# Substitution trials on a nanobody against an eL8/eL30/eS12/Gadd45 domain protein

The target is a ribosomal protein eL8/eL30/eS12/Gadd45 domain-containing protein from Lactobacillales, and the binder is a 120-residue nanobody.

Target sequence: MIDQTQRALNLIGLSLKAGKLIMGEGLVLAALRQHKLHLVIVAADASDGTRRMLTSKSASYQTPIIEAFSKEAIDQALGRPRTILGVTDVGFAKRLIALLNTQGA

Starting nanobody: EVQLVESGGGLVQAGGSLRLSCAASGFTVSGNNMYWYRQAPGKEREWVAAILRSGSTYYADSVKGRFTISRDNSKNTVYLQMNSLKPEDTAVYYCNVQAFRGGSSVEFYWGQGTQVTVSS

Folding the sequences together gives this model.
Amino acid sequence: MIDQTQRALNLIGLSLKAGKLIMGEGLVLAALRQHKLHLVIVAADASDGTRRMLTSKSASYQTPIIEAFSKEAIDQALGRPRTILGVTDVGFAKRLIALLNTQGA
Amino acid sequence: EVQLVESGGGLVQAGGSLRLSCAASGFTVSGNNMYWYRQAPGKEREWVAAILRSGSTYYADSVKGRFTISRDNSKNTVYLQMNSLKPEDTAVYYCNVQAFRGGSSVEFYWGQGTQVTVSS
């Protein structure tokens, strides 16, 4: 059992409750263009087109992106079967990055 | 200290090929998101290709099918194989890393760039 993945899902739940999580392609892209996001998370089982589009857009706006979770895991944690999440709070983003970071320099 | 050093640029005729290298130090290329960008004179820097820490690769529409990003973890180097080059590909090419260091830190580093010139 990967304890850090479940902790990250719990933290995503907290960020949603705090009003600091944006979900869905349209809202996440709009927030990304407005520099409102500190982290983009794309489900590992999102379509190739979705992952490409978010990779290119996050790169264009220099916003961190992590491929993590499945659509099912997000659904079970949040009650919403989403593949695209945007974190608007720097504190939540930093904590999520720490939990999801499995390697570094 | 994190460093990215690009090499492999030069002058090439349209239709030709070049392979760019980005040698990294201070972090592992396999654990991080790696990008190629380019900037033509007087234009904004634009994204070209990405290889994410997952190994997934992505390309801008303008280069798809012609360019290939790859990495060699044993050499800690990322490559951009550029085939069927066009004059429109003329630019300084930059390597960029979104480095997921330990803790809560994500850091962005740029290389110095390497010039690619495609003559018609």

All structures and binding effects described here are computed predictions, not laboratory measurements. Numbering runs sequentially along each chain and follows no antibody scheme.

The site comprises a target helix bearing R51, R52, T55, S56 and A59, a loop and strand running from Q62 to E67, and another helix bearing K94, I97, A98 and N101. In the starting model, the nanobody's CDR2 faces target R51, R52, T55 and E67. CDR1 and the framework cover target A59 and reach the backbone of I65, while CDR3 lies across target P64, I66 and I97.

## Trial 1: S104F + V106I

This pair of CDR3 substitutions is predicted to be tolerated, with no clear gain. Binder S104 rests against target K94, whereas the phenylalanine meets A98. Binder I106 covers target P64 and I97 just as valine does. Elsewhere, binder R53 gains a hydrogen bond to the target N101 backbone and binder L52 loses contact with target T55, so gains and losses may cancel. The starting design remains the current lead.

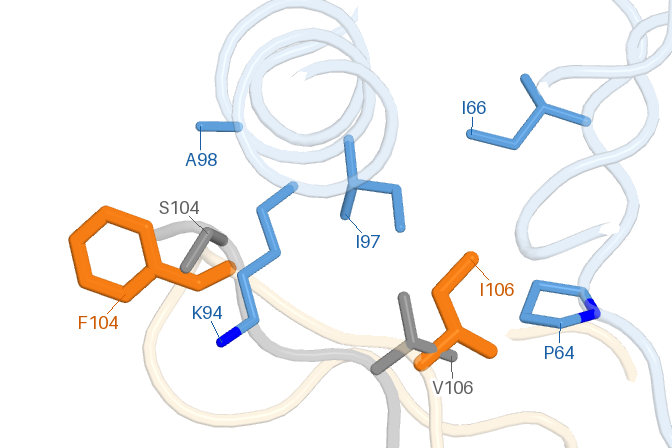
S104F + V106I near target P64, K94, I97 and A98, with old side chains gray, new ones orange and target residues blue. These views use one predicted model apiece and draw its polar contacts as dashes; a bond that most other predictions lack is treated as absent in the text.

## Trial 2: S56Q + G103W

Predicted affinity is lower with these substitutions. Binder position 56, in CDR2, only grazes target R51 and E67 as either serine or glutamine. In CDR3, G103 lies at the edge of target I97, A98 and N101, and tryptophan merely brushes A98. Adding bulk without real packing may be the cost, though neither substitution can be blamed alone. Both are dropped.

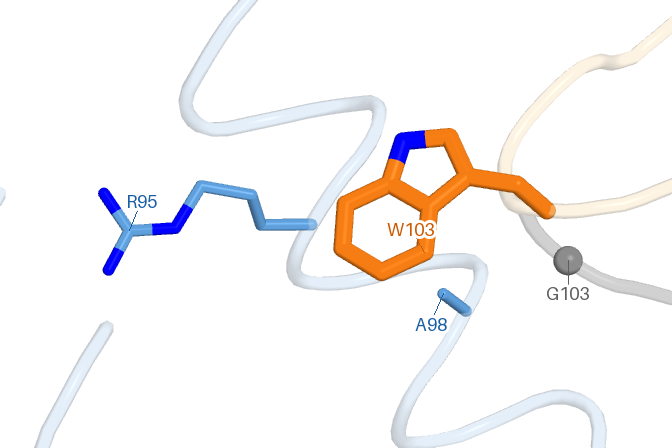
G103W beside target R95 and A98.

## Trial 3: S104G + V106I

The combination is predicted to be advantageous and becomes the current lead. Binder I106 retains the hydrophobic contact with target P64 and I97. Glycine gives up the serine's packing against target K94 and only skims that helix, and binder L52 loses target T55, so added contacts do not explain the gain.

This variant differs from that of trial 1 only at position 104, showing that glycine is favored over phenylalanine there. Glycine allows backbone angles that other residues resist, which may help CDR3 turn.

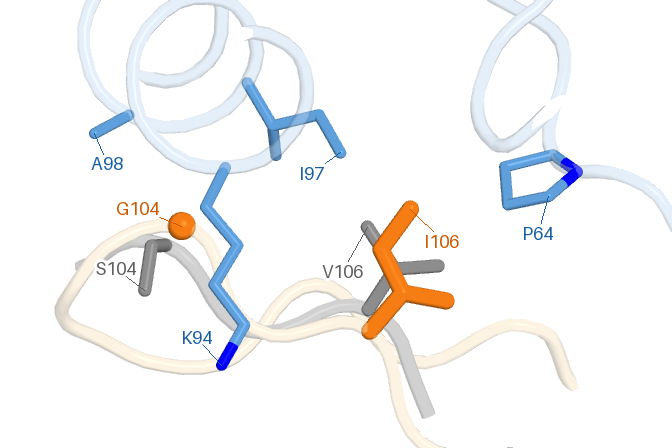
S104G + V106I facing target P64, K94, I97 and A98.

## Trial 4: L52T + Y58Q

These CDR2 substitutions are predicted to be severely damaging. In the current lead, binder L52 lies against target E67, while binder Y58 hydrogen-bonds to target R51 and E67 and packs along R51, R52 and T55. Tyrosine suits such a patch, offering a ring for the arginine stems and a hydroxyl for charged groups.

The variant cannot be placed reliably on the target, so its contacts are unknown. Loss of nonpolar surface at either position could be responsible. The current lead stands.

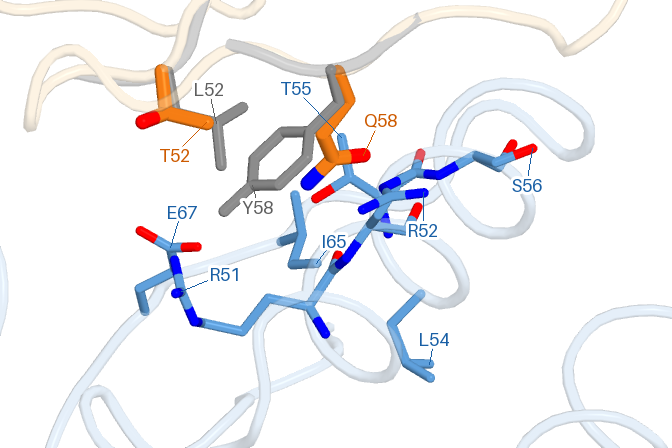
L52T + Y58Q, with the variant laid onto the earlier design's pose, near target R51, R52, T55 and E67.

## Trial 5: A50T + S105Q

Together these substitutions are predicted to destabilize the complex. Binder A50, in CDR2, scarcely reaches target T55, and threonine packs against it. Binder position 105 stays marginal to target K94. Binder S56 also gains a hydrogen bond to target R51, and binder F100 gains contact with target N101. The contacts therefore do not account for the decline, and neither substitution is kept.

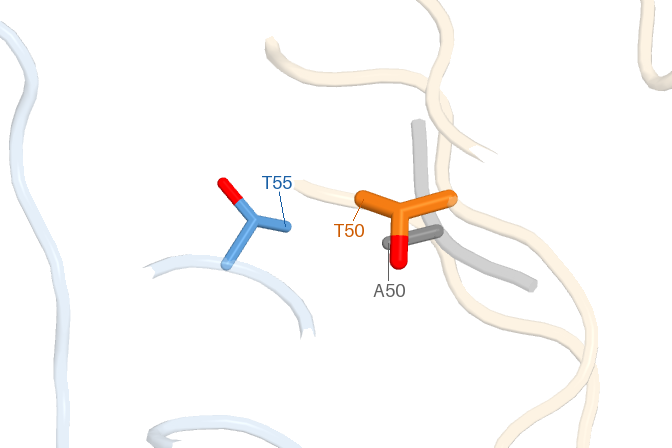
A50T next to target T55.

## Trial 6: F108Q

Predicted affinity is higher, and F108Q joins the current lead. Binder F108, in CDR3, lies across target Q62 and P64, while glutamine keeps only the contact with Q62. The gain belongs to this substitution even though packing is reduced. A plausible reading is that a flexible, polar amide suits the neighborhood of the target's glutamine better than an aromatic ring does.

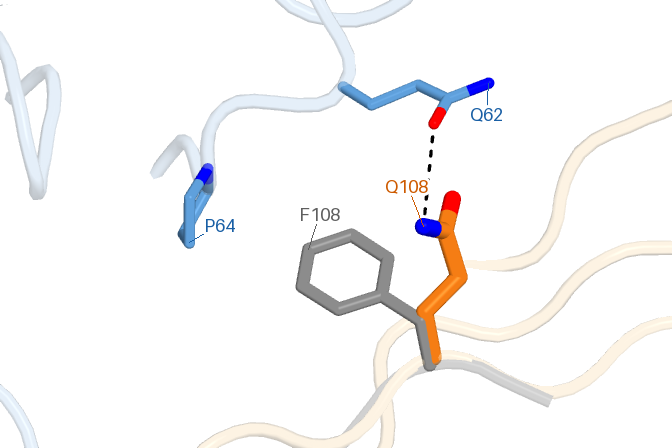
F108Q beside target Q62 and P64.

## Trial 7: G104Y

Tyrosine here is predicted to be damaging. Binder G104 has only glancing contact with target K94, I97 and A98, and tyrosine settles against K94. That packing apparently fails to repay the loss of glycine, consistent with a position that matters mainly for loop shape. G104 stays.

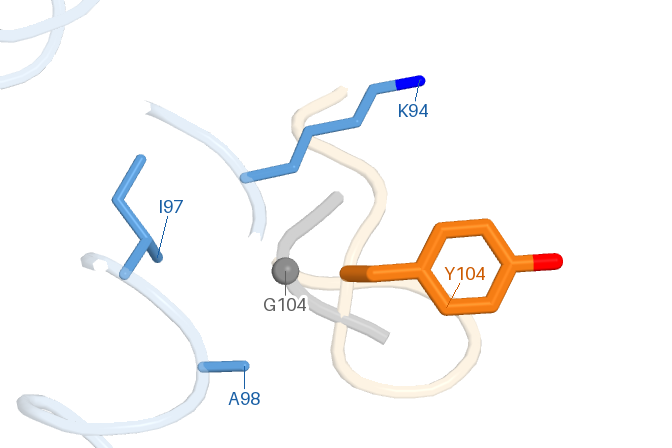
G104Y alongside target K94, I97 and A98.

## Trial 8: S54A

Predicted affinity is essentially unchanged. The hydroxyl of binder S54, in CDR2, hydrogen-bonds to target E67, whereas alanine has no persistent contact with the target. The bond seems dispensable, perhaps because binder Y58 also engages that carboxylate and water can replace an exposed serine. The current lead keeps S54.

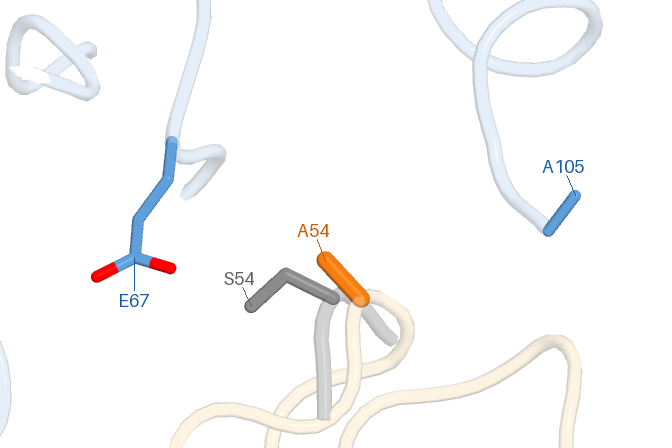
S54A with target E67 and A105.

## Trial 9: G104Y + Q108W

This pair is predicted to destabilize the complex greatly. Binder Y104 packs against target K94, R95 and A98, on a helix that glycine hardly touches, and W108 meets target Q62 as glutamine does. Binder Q98 gains contact with target P64, but binder F100 loses target I66.

The result is worse than for G104Y alone, which points to an added penalty from tryptophan in this setting. The large rings may shift CDR3 away from its preferred seat. Both substitutions are discarded.

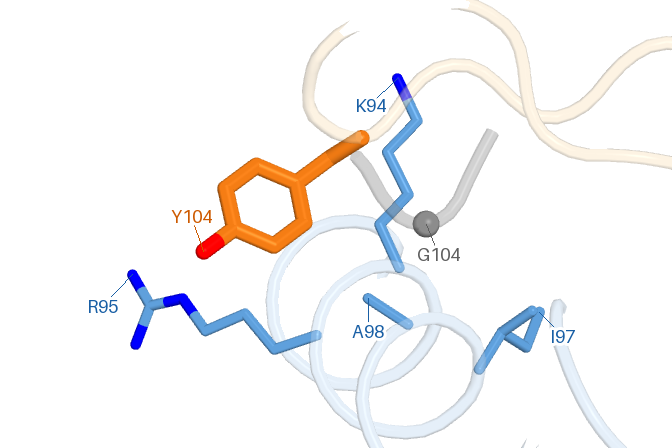
G104Y near target K94, R95, I97 and A98.

## Trial 10: G104F

With phenylalanine, predicted affinity is lower. Of the faint contacts that binder G104 makes with target K94, I97 and A98, only the one with K94 survives. This agrees with the comparison of trials 1 and 3, and suggests that tyrosine's hydroxyl is not the main problem in trial 7. The current lead is unchanged.

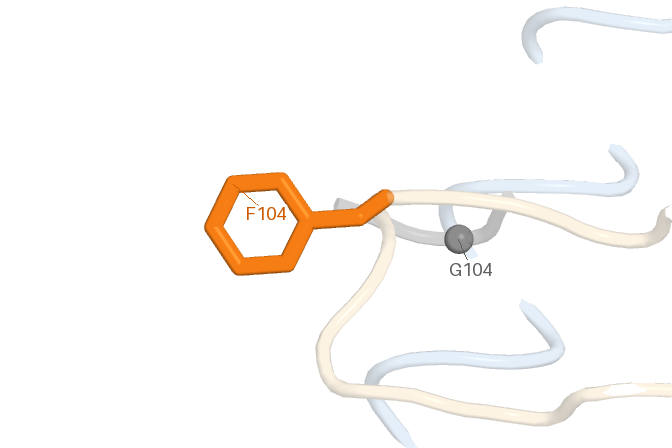
G104F, with the old binder laid onto the new pose and no target residue close enough to draw.

## Trial 11: G104L

Leucine is predicted to be damaging. It just brushes target K94 and loses glycine's light contact with I97 and A98. A new hydrogen bond from binder Q108 to the target Q62 backbone does not rescue it. Aliphatic and aromatic side chains both fall short, strengthening the inference that the loop benefits from glycine's small size or flexibility. G104 is retained.

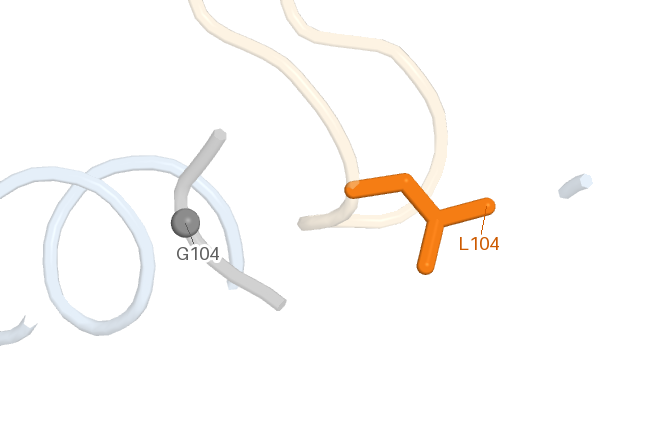
G104L, with the old binder superposed on the new pose and no target residue near enough to show.

## Trial 12: N33L + F100E

Predicted affinity is far lower, and the variant has no dependable docked arrangement. In the current lead, N33 of CDR1 hydrogen-bonds to the target I65 backbone, and F100 of CDR3 packs against target I66 and N101. A leucine side chain cannot make that bond, and glutamate would bring a charge to a partly hydrophobic surface. Either could explain the loss, and neither is carried forward.

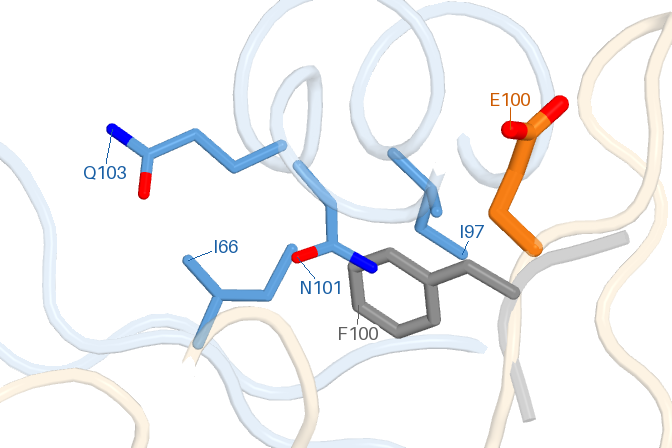
F100E with target I66, I97, N101 and Q103.

## Trial 13: G31N

This CDR1 substitution is predicted to be tolerated, without benefit. Binder G31 sits at the rim, just within reach of target Q103, and asparagine adds only a light touch on N101. Binder F100 loses its packing against target I66 at no evident cost, so that loss alone probably does not explain trial 9. The current lead keeps G31.

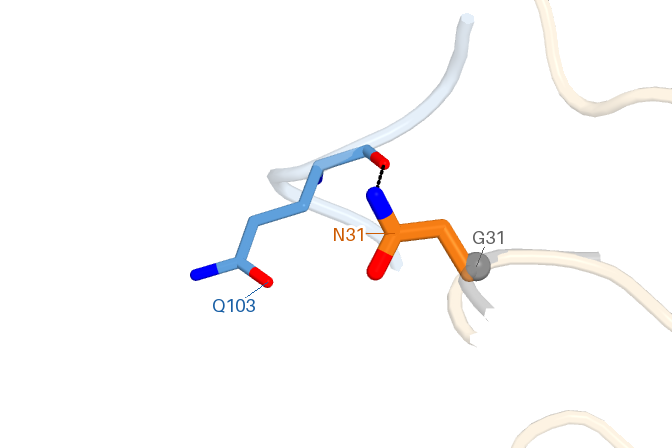
G31N near target Q103.

## Trial 14: S56N + Y59D

These CDR2 substitutions are predicted to stabilize the complex, and both enter the current lead. Binder N56 hydrogen-bonds to target E67, as serine does in the preceding lead. There, binder Y59 has little contact with target R52, whereas D59 forms both a backbone hydrogen bond and a salt bridge with it.

Binder L52 also regains target T55, binder K64 packs against target R52, and binder Q108 bonds to the target Q62 backbone. An acid beside the arginine is an attractive explanation, but neither substitution is tested alone.

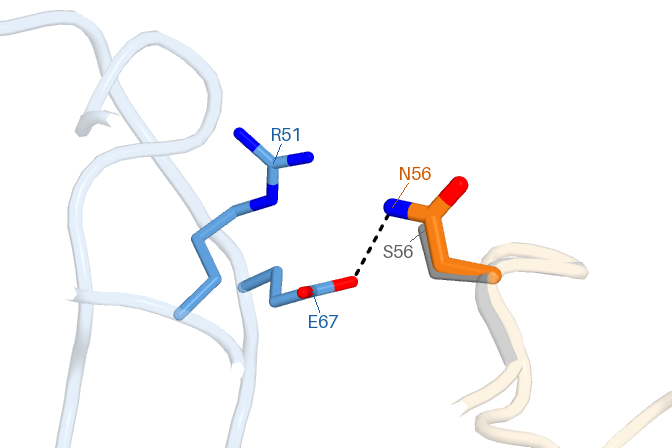
S56N beside target R51 and E67.

## Trial 15: N33G + Y35W

The pair is predicted to be strongly damaging. Glycine removes the hydrogen bond from binder N33 to the target I65 backbone and makes no lasting contact. Binder Y35 rests on target A59, and tryptophan extends to T55 and I65 as well. Meanwhile, binder L52 loses target T55, and binder F100 loses target I66 and I97.

The larger ring may wedge the surfaces apart, or the missing bond may loosen their alignment. Both substitutions are rejected.

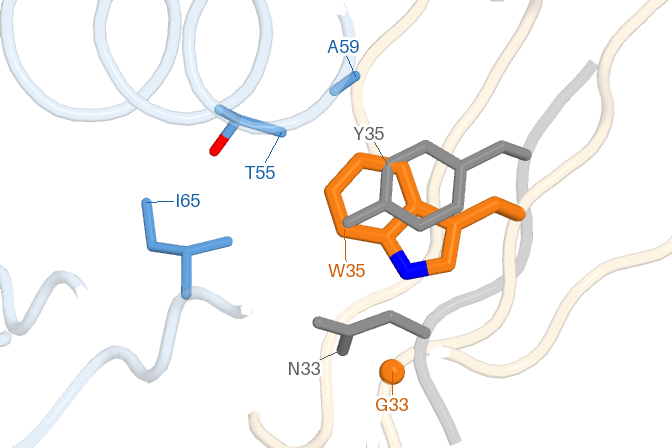
N33G + Y35W facing target T55, A59 and I65.

## Trial 16: D59E

Glutamate leaves predicted affinity about level. Binder E59 preserves the backbone hydrogen bond to target R52 but loses aspartate's salt bridge. That particular bridge therefore seems unnecessary for the gain in trial 14, which could instead reflect the backbone bond, nearby negative charge or binder N56. D59 stays.

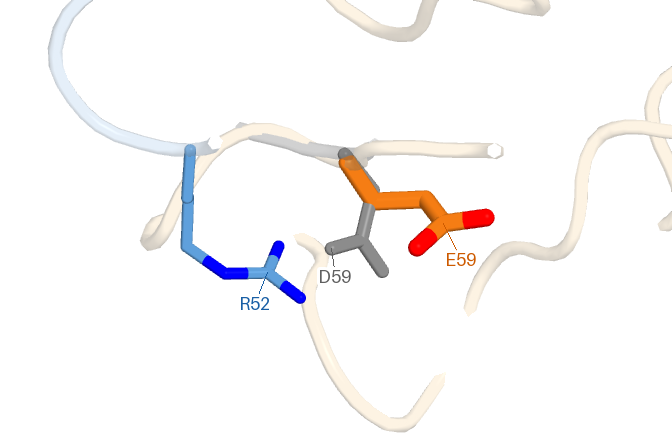
D59E next to target R52.

## The final design

The best design is the lead from trial 14, carrying S56N + Y59D + S104G + V106I + F108Q. Its predicted affinity is far higher than that of the starting nanobody, and its interface is modelled with confidence.

Final nanobody: EVQLVESGGGLVQAGGSLRLSCAASGFTVSGNNMYWYRQAPGKEREWVAAILRSGNTYDADSVKGRFTISRDNSKNTVYLQMNSLKPEDTAVYYCNVQAFRGGGSIEQYWGQGTQVTVSS

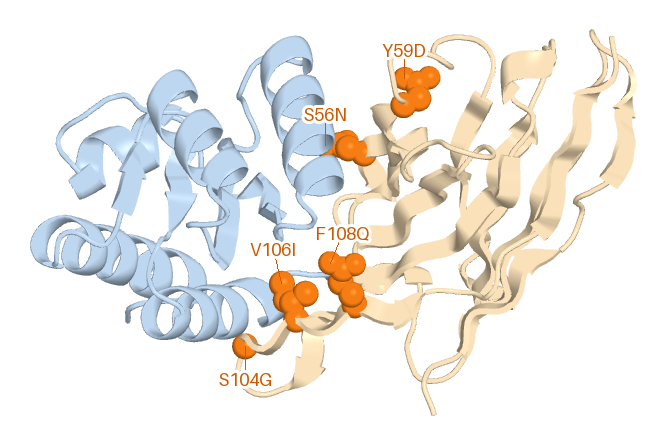
The whole final complex, with the target pale blue, the binder pale orange and side chains that differ from the start as orange spheres.

## What this target wants from a binder

Around target R51, R52 and E67, the predictions favor a CDR2 that combines packing with polar partners: binder L52 and Y58, with N56 and an acidic residue at 59. Binder D61 supplies a further salt bridge to target R52, while the hydroxyl of binder S54 appears optional.

At the center, the favored design keeps the amide of binder N33 bonded to the target I65 backbone, with aromatic binder residues Y35, Y37 and W47 around target A59. Hydrophobic F100 and I106 in CDR3 cover target P64, I66 and I97. Binder L52T + Y58Q, N33L + F100E and N33G + Y35W all bring large predicted losses, although the individual contributions remain unresolved.

Elsewhere in CDR3, the predictions favor glycine at 104 and glutamine at 108, the latter facing target Q62. They argue against bulky residues at 104 and aromatic rings at 108, even where those side chains add contact with the target.